The target was a ubiquitin-like domain-containing protein from Nepetoideae.

Target sequence: MEGRATTSGKSRLDQPLQHKTVVAIKSQDGDTAYYRVEREKKIGVLLSIYCKGRNIKKSDVTFIHDGVRIQPTKTFIQLGIKDGDEIDAMVHQNGGGYLC

Starting nanobody, numbered sequentially along the chain: QVQLVESGGGSVQAGGSLRLSCAASGNTSSLSAMGWFRQGPGKEREGVASISLSYDIEYYTDSVKGRFTISQDNAKNTIYLQMNSLKPEDTAMYFCAGSNQSGWATIRKGNFGYWGRGTQVTVSS

Predicted complex (target, then binder):
């Protein structure tokens, strides 16, 4: 029988949840996809995976967090995305010009 | 060609836990994602959780988020599903699935081309 001798004095392994965050990507039709990702990753990877999974061109969709268009080269940390935050996916509609 | 073998299914009381494993063999370098689907009595097969093998991005359906955790062991070409706080509605045949497509952002059956035979999970009240 061993005690709780799991106290670690040499490793940051006891902080794995602080390296990842949960985000939701909510589509215009109300469908919501939940992801857990490393906070230090650039968000563009997740956005590309989302688009390919829905068979949508990345150029045809705008991603918005807190009312601001997401720059895909930013990390989750740089964007200030907190655990449980939502990202809105807005598919470009016919008849409107759109620039990234 | 990829082969997927599930293990870890069984019977458990509500509130209990189980851990499923899925080992991949064959041309595993072609896989970009792996995941879990389930099919309950009288229901269609539905996605549960998936993981990007290279990006380590986890995806969960709403019904299991916070209770289930998917993880991978790259050295063993294996993924796991830790299922906690199990409910009777989690009773289903659980299938491991693999995809060589980079677009697995939602767990759709059509995005997964490799399937295991399934492992039964039964949760009694």
């Amino acid at each position: 029988m061993e005690g709780r001798a799991t106290t670690s004095g040499k490793s940051r392994l006891d902080q794995p949840l602080q390296h990842k965050t949960v985000v939701a990507i909510k589509s215009q039709d109300g469908d919501t996809a939940y992801y857990r990702v490393e906070r230090e990753k650039k968000i563009g990877v997740l956005l590309s995976i989302y688009c390919k999974g829905r068979n949508i061109k990345k150029s045809d969709v705008t991603f918005i967090h807190d009312g601001v268009r997401i720059q895909p080269t930013k990390t989750f940390i740089q964007l200030g995305i907190k655990d449980g935050d939502e990202i809105d996916a807005m598919v470009h509609q016919n008849g409107g010009g759109y620039l990234c | 060609q990829v082969q997927l073998v599930e293990s870890g299914g069984g019977s458990v009381q509500a509130g209990g836990s189980l851990r499923l494993s899925c080992a991949a063999s064959g041309n595993t370098s072609s896989l970009s994602a792996m995941g879990w689907f389930r099919q309950g009595p009288g229901k269609e097969r539905e996605g549960v959780a998936s993981i990007s093998l290279s990006y380590d991005i986890e995806y969960y359906t709403d019904s299991v988020k916070g209770r289930f955790t998917i993880s991978q062991d790259n050295a063993k070409n294996t993924i796991y599903l830790q299922m906690n706080s199990l409910k009777p509605e989690d009773t289903a045949m659980y299938f491991c699935a693999g995809s060589n497509q980079s677009g697995w952002a939602t767990i759709r059956k059509g995005n997964f081309g490799y399937w295991g035979r399934g492992t039964q999970v039964t949760v009694s009240s």

All structures and binding outcomes below were predicted by computer rather than measured.

Trial 1 combined Y55->I and E58->D in the binder's CDR2, and the variant underperformed the starting design by a wide margin in silico. Y55 had rested on target helix residues V45 and I49, while E58 had formed salt bridges with target K20 and R36 and paired its backbone with that of R36. The variant could not be placed reliably on the target, so the effects of removing a ring and shortening an acid remained unresolved. The starting design stayed as the baseline.

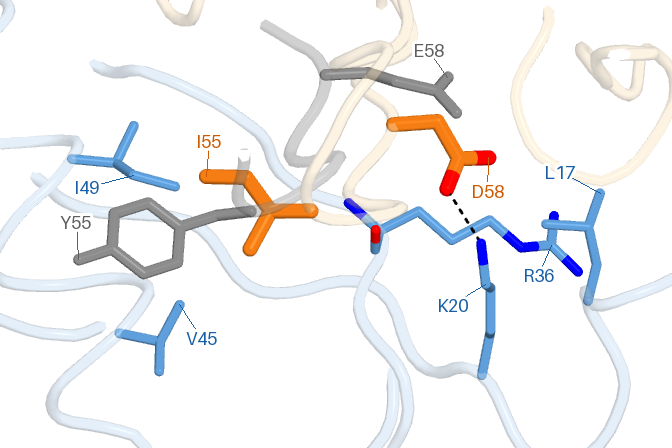
Y55->I and E58->D near target K20, R36, V45 and I49, with old side chains in gray, new ones in orange and target residues in blue. Only one of the repeated predictions is pictured each time, with dashes for its possible hydrogen bonds; the text follows the consensus of the predictions, so the two can differ.

Trial 2 made W104->I in CDR3, which outperformed the baseline in silico and was carried forward. The tryptophan had packed against target I49, whereas the isoleucine only grazed I49 and K52. Elsewhere, binder Y55 gained a backbone hydrogen bond to target K41, and binder I57 exchanged its packing on target Y35 for K41. The smaller side chain may have let CDR2 settle more favorably.

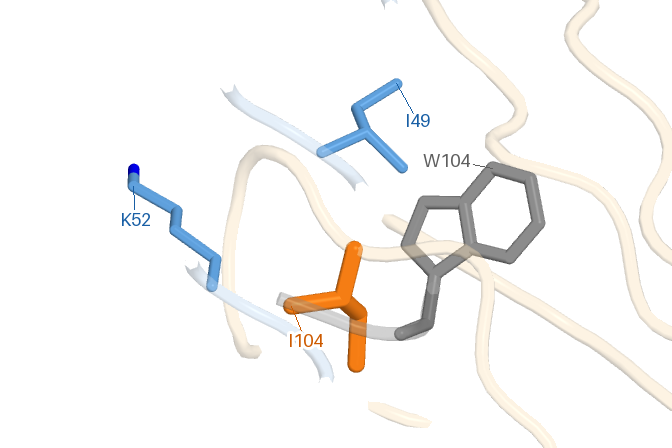
W104->I beside target I49 and K52.

In trial 3, Y55->F and D56->T together underperformed badly in silico. Phenylalanine preserved the packing against target V45 and I49, but the backbone hydrogen bond to K41 disappeared, and binder I57 returned from target K41 to Y35. Threonine gave up the salt bridge between D56 and target K20, leaving only faint contacts. Removing a negative charge near target E38 evidently did not compensate, although either mutation could have caused the decline.

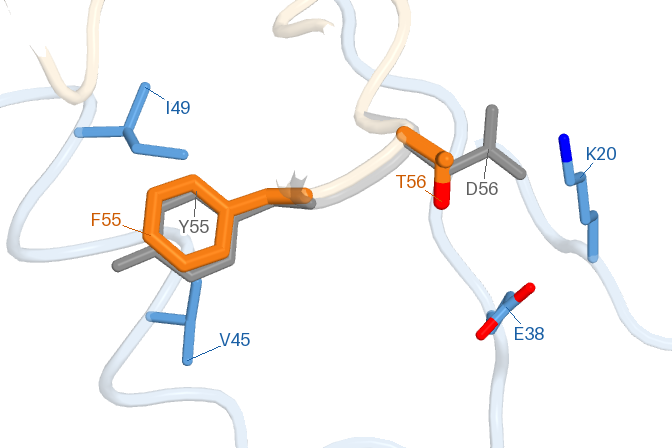
Y55->F and D56->T with target K20, E38, V45 and I49.

Trial 4 tested S52->H in CDR2 and came out about level with the baseline in silico. Histidine lay against target I49, which serine had scarcely reached. Binder D56 also gained a backbone hydrogen bond to target K20, while binder I57 lost its packing with target K41. The added contacts brought no clear net benefit, and serine was retained.

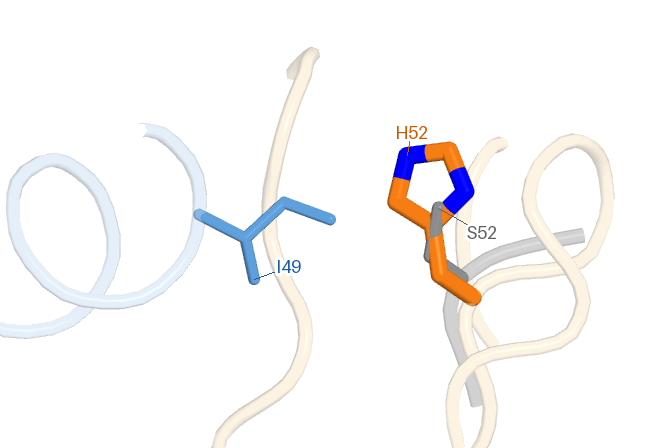
S52->H next to target I49.

Trial 5 introduced E58->Y alone, and the variant greatly underperformed in silico. The glutamate had paired with the positive charges of K20 and R36 on the target's strands, something a neutral aromatic ring could not reproduce. No dependable model of the complex emerged, so the loss of those salt bridges was a likely explanation rather than a demonstrated one.

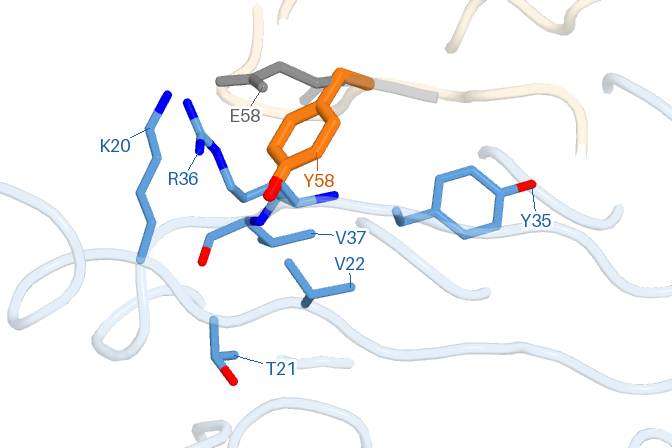
E58->Y, with the variant overlaid on the earlier design's pose, near target K20, Y35, R36 and V37.

With Y55->G, trial 6 underperformed the baseline by a large margin in silico. The backbone hydrogen bond to target K41 survived, but glycine had no side chain to cover target V45 and I49. Binder I57 picked up packing against target Y35 and V45 without rescuing the design. This single mutation suggested that contact between side chain 55 and the nonpolar face of the helix mattered.

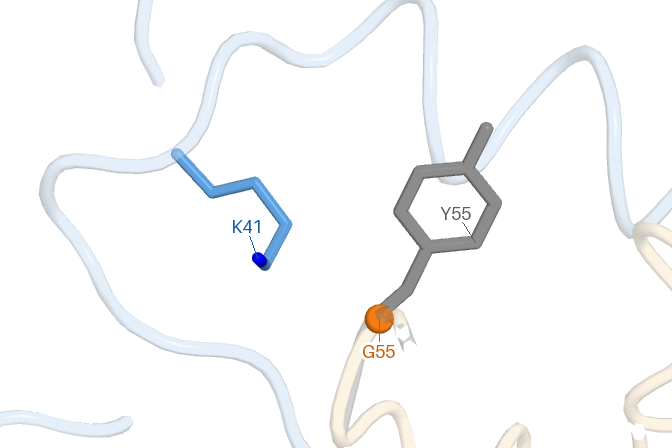
Y55->G near target K41, with the old binder overlaid on the new pose.

Trial 7 paired Y59->P in CDR2 with G103->N in CDR3 and underperformed severely in silico. Y59 had lain against target strand residues A33 and Y35, while G103 had only brushed target I49 and K52. The variant's position on the target was uncertain. Proline removed an aromatic surface and may have distorted the backbone between binder E58 and Y60, which hydrogen-bonded to the backbones of target R36 and Y34, but its effect was not isolated.

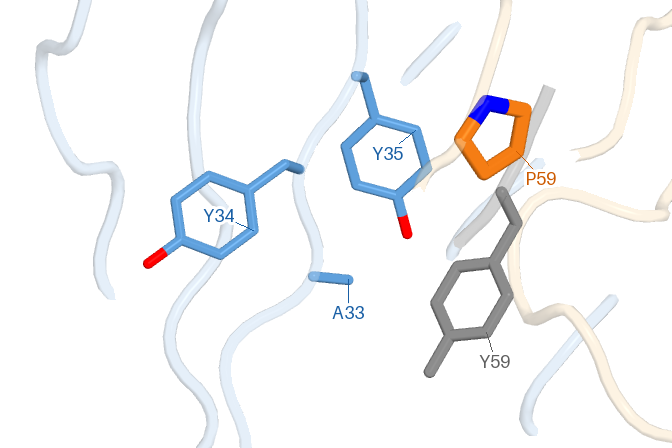
Y59->P alongside target A33, Y34 and Y35.

Trial 8 brought together D56->E, G103->A and A105->R, which heavily underperformed in silico. D56 had formed a salt bridge with target K20, and the two small CDR3 residues had sat at the edge of contact with target I49. No trustworthy arrangement was obtained for the variant. An arginine near target K52 and R54 might have been repelled, as might a longer acid near target E38, but the cause could not be assigned.

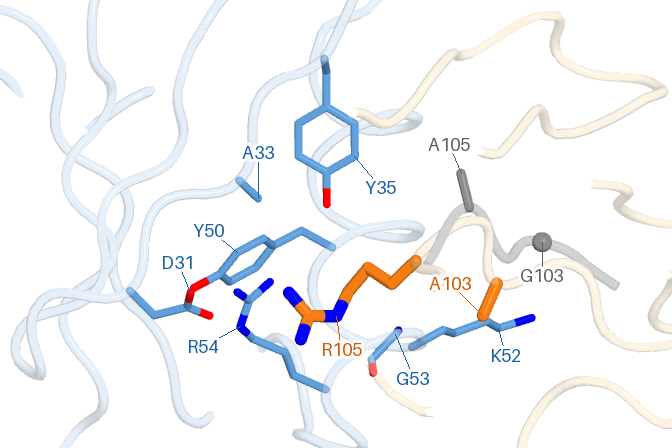
A105->R and G103->A, with the variant overlaid on the earlier design's pose, near target Y35, K52, G53 and R54.

In trial 9, the single mutation E58->S sharply underperformed in silico. Serine maintained the main-chain hydrogen bond with target R36 but lost the salt bridges to K20 and R36 and the packing along R36. Binder Y55 and I57 also let go of target K41, with I57 moving onto Y35. Backbone pairing alone appeared insufficient: a large and a small neutral replacement had each fared poorly, pointing to a need for the charged side chain.

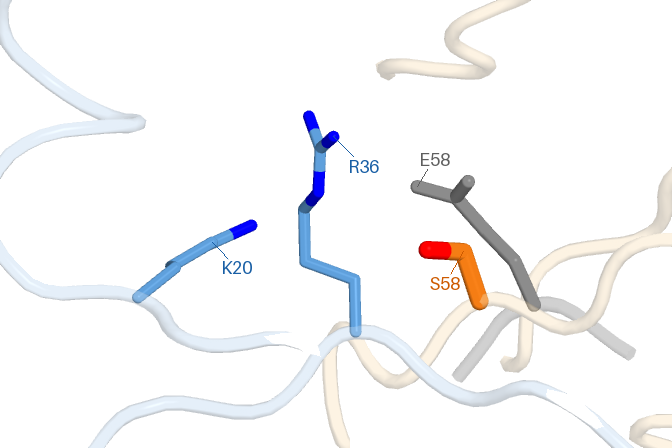
E58->S facing target K20 and R36.

Trial 10 combined S52->Y, G103->Q and A105->D and roughly matched the baseline in silico. Y52 gained packing against target I49 and D105 against target G53, while Q103 merely skimmed the helix. The binder also shifted, so that its Y55 lost target I49 and both Y55 and I57 lost their contacts with target K41. Gains and losses may have cancelled, and none of the mutations was kept.

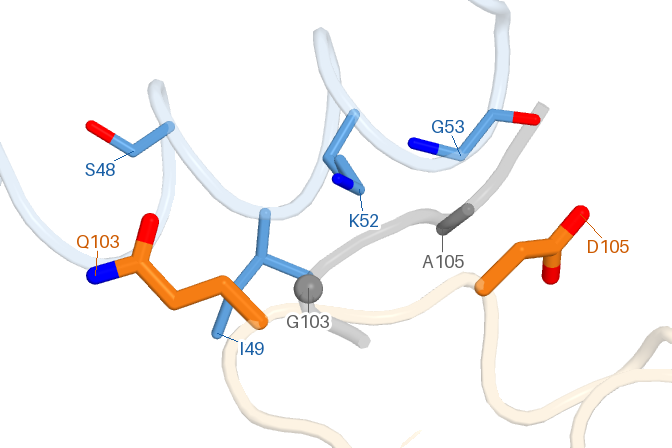
A105->D and G103->Q with target S48, I49, K52 and G53.

Trial 11 altered CDR2 with Y55->W, E58->L and Y59->I. In silico, it underperformed by a long way. The original residues had engaged, respectively, the target helix, the basic pair K20 and R36, and the strand surface at A33 and Y35. Their replacements could not be located with confidence. Losing the glutamate's charge was a plausible cause, given the earlier single mutations, although the other changes could have contributed.

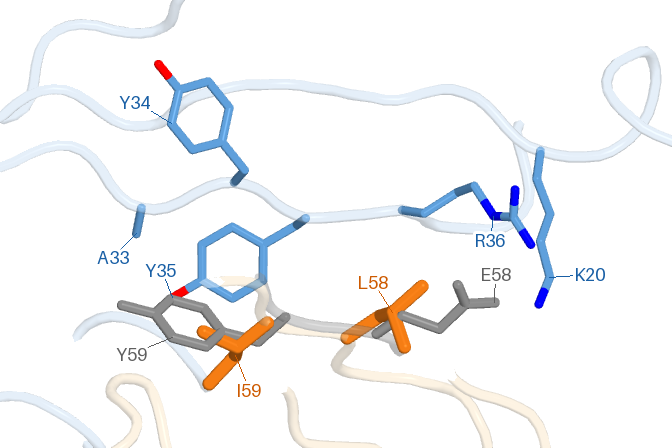
E58->L and Y59->I, with the variant overlaid on the earlier design's pose, near target K20, A33, Y35 and R36.

In trial 12, Y55->H and the CDR3 mutation G113->D outperformed the baseline in silico, and both joined W104->I in the new baseline. Histidine kept the tyrosine's packing against target V45 and I49 and its backbone hydrogen bond to K41, showing that a smaller, more polar ring could fill the site. Position 113 had no lasting contact with the target before or after. The contacts therefore did not explain the gain.

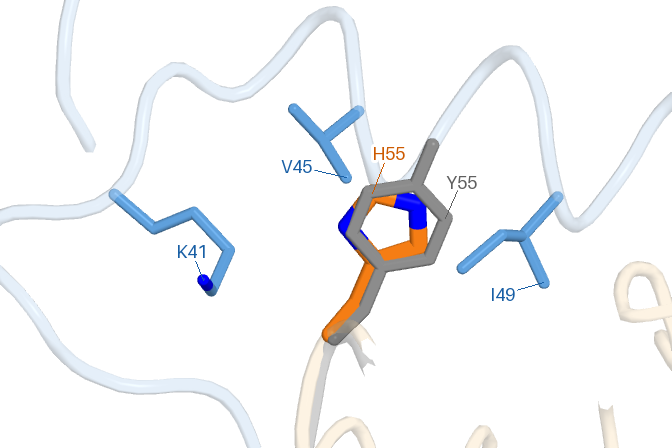
Y55->H among target K41, V45 and I49.

Trial 13 made S102->P in CDR3, with essentially no change in performance in silico. The serine had made no persistent contact, whereas the proline's backbone formed a hydrogen bond with target K52. As in trial 4, an added contact did not amount to better predicted binding, and the baseline stood.

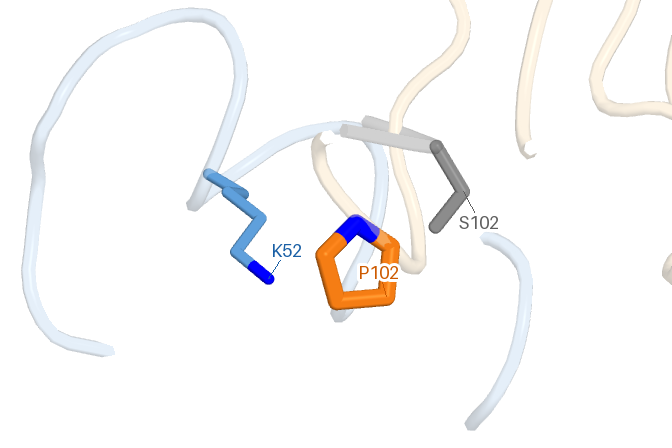
S102->P near target K52, with the old binder overlaid on the new pose.

Trial 14 coupled E58->A with T106->W in CDR3, and the pair underperformed drastically in silico. Like serine before it, alanine retained only the main-chain hydrogen bond with target R36, and binder H55 and I57 lost their contacts with target K41. The tryptophan reached target G53 from a previously disengaged position, but this apparently could not make up for the missing salt bridges.

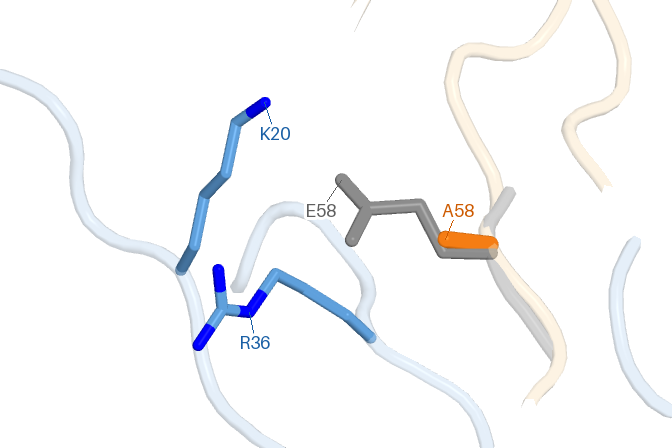
E58->A opposite target K20 and R36.

Trial 15 introduced D56->N, A105->L and I107->P. The variant outperformed the baseline in silico and replaced it. D56 had formed a salt bridge with target K20 while lying close to the like charge of target E38. Neutral asparagine hydrogen-bonded to both and added a backbone hydrogen bond to K20, a sensible fit for a site of mixed charge. Leucine packed against target Y35 and I49, which alanine had hardly reached, while position 107 remained without stable contact. The binder shifted, and its H55 and I57 lost their packing with target I49. Relief of repulsion and fuller nonpolar packing were both plausible benefits, but no mutation was tested alone.

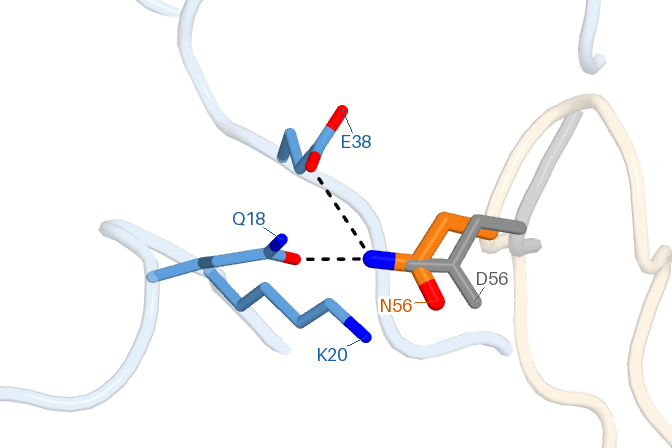
D56->N with target Q18, K20 and E38.

In trial 16, I57->T and S102->P greatly underperformed the new baseline in silico. I57 had nestled among target Y35, V37 and L46, where strand met helix, and the smaller, polar threonine made only slight contact there. S102 had by now acquired a backbone hydrogen bond to target K52, which proline lost. Because S102->P had been neutral earlier, I57->T was the likelier cause, although the baseline had changed in between.

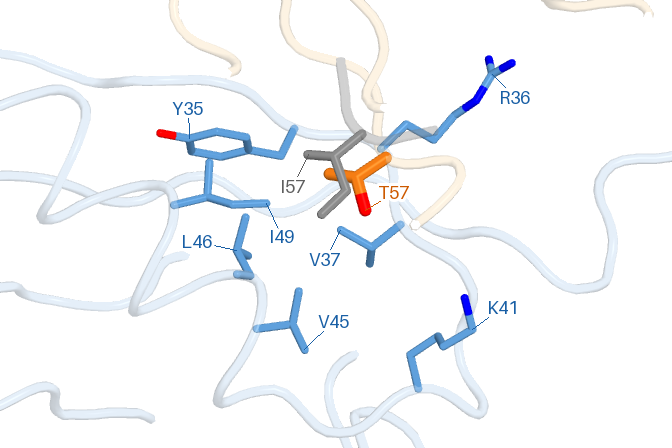
I57->T surrounded by target Y35, R36, V37 and L46.

Trial 17 tested G103->N with L105->F and underperformed in silico. Phenylalanine packed against the same target residues as leucine, Y35 and I49, and asparagine only grazed target K52. However, the binder moved, and its S102 lost the backbone hydrogen bond to target K52. Either the bulkier ring or the loss of glycine's flexibility may have disturbed the seating of CDR3.

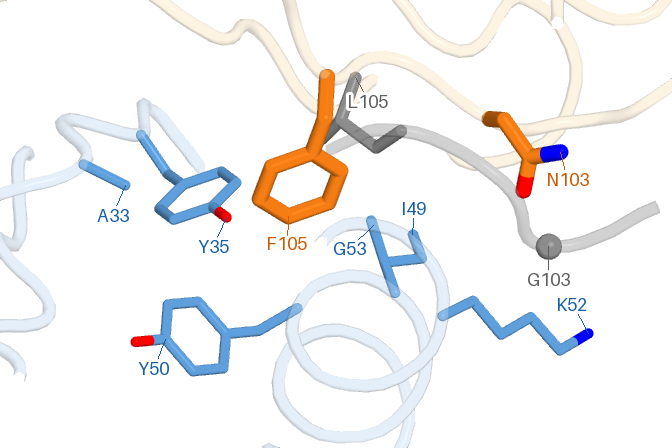
L105->F and G103->N near target Y35, I49, K52 and G53.

Trial 18 combined E58->Y with R108->Q in CDR3, and in silico it underperformed by a wide margin. Tyrosine kept the backbone pairing and packing with target R36 but formed no salt bridges. Glutamine removed a positive charge near target R54, yet gave up the arginine's hydrogen bond to the backbone of target G53. The binder shifted, and its N56 lost a hydrogen bond to target K20. The result agreed with every earlier replacement of E58 and said little about R108->Q itself.

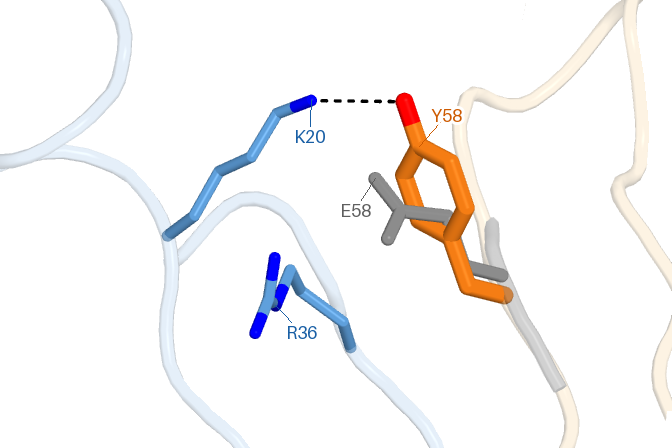
E58->Y beside target K20 and R36.

The best design was therefore that of trial 15, which carried Y55->H, D56->N, W104->I, A105->L, I107->P and G113->D. It far outperformed the starting nanobody in silico, and its interface was predicted with confidence.

Final sequence: QVQLVESGGGSVQAGGSLRLSCAASGNTSSLSAMGWFRQGPGKEREGVASISLSHNIEYYTDSVKGRFTISQDNAKNTIYLQMNSLKPEDTAMYFCAGSNQSGILTPRKGNFDYWGRGTQVTVSS

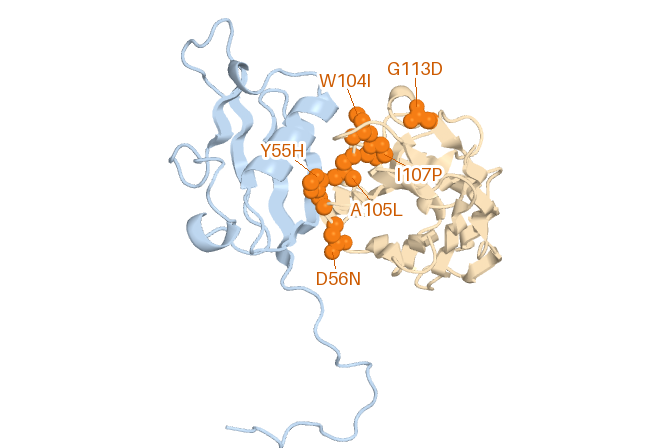
The whole final complex, with the target in pale blue, the binder in pale orange and the side chains that differ from the start as orange spheres.

Overall, the predictions favored a binder that laid CDR2 along the target strand from A33 to E38, with the backbones of binder E58 and Y60 paired to it and framework residues D62 and K65 against target Y34. The clearest preference was for glutamate at binder position 58, bridging target K20 and R36. Around it, the favored design placed a ring at 55 against target V45, a neutral amide at 56 between target K20 and E38, a nonpolar isoleucine at 57 against target Y35, V37 and L46, and a tyrosine at 59 over target A33 and Y35.

In CDR3, the predictions preferred isoleucine to tryptophan at 104, where it ended up against target K52. The favored loop also had glycine at 103, leucine at 105 between target Y35 and I49, and hydrogen bonds from S102 and R108 to target K52 and G53. The evidence for binder positions 56, 57, 59, 103, 105 and 108 came only from combined mutations and was less certain. The changes to avoid were replacing E58, stripping the side chain from position 55 and, more tentatively, making 57 polar or putting proline at 59. Extra contacts from binder positions 52 and 102 did not by themselves improve predicted binding.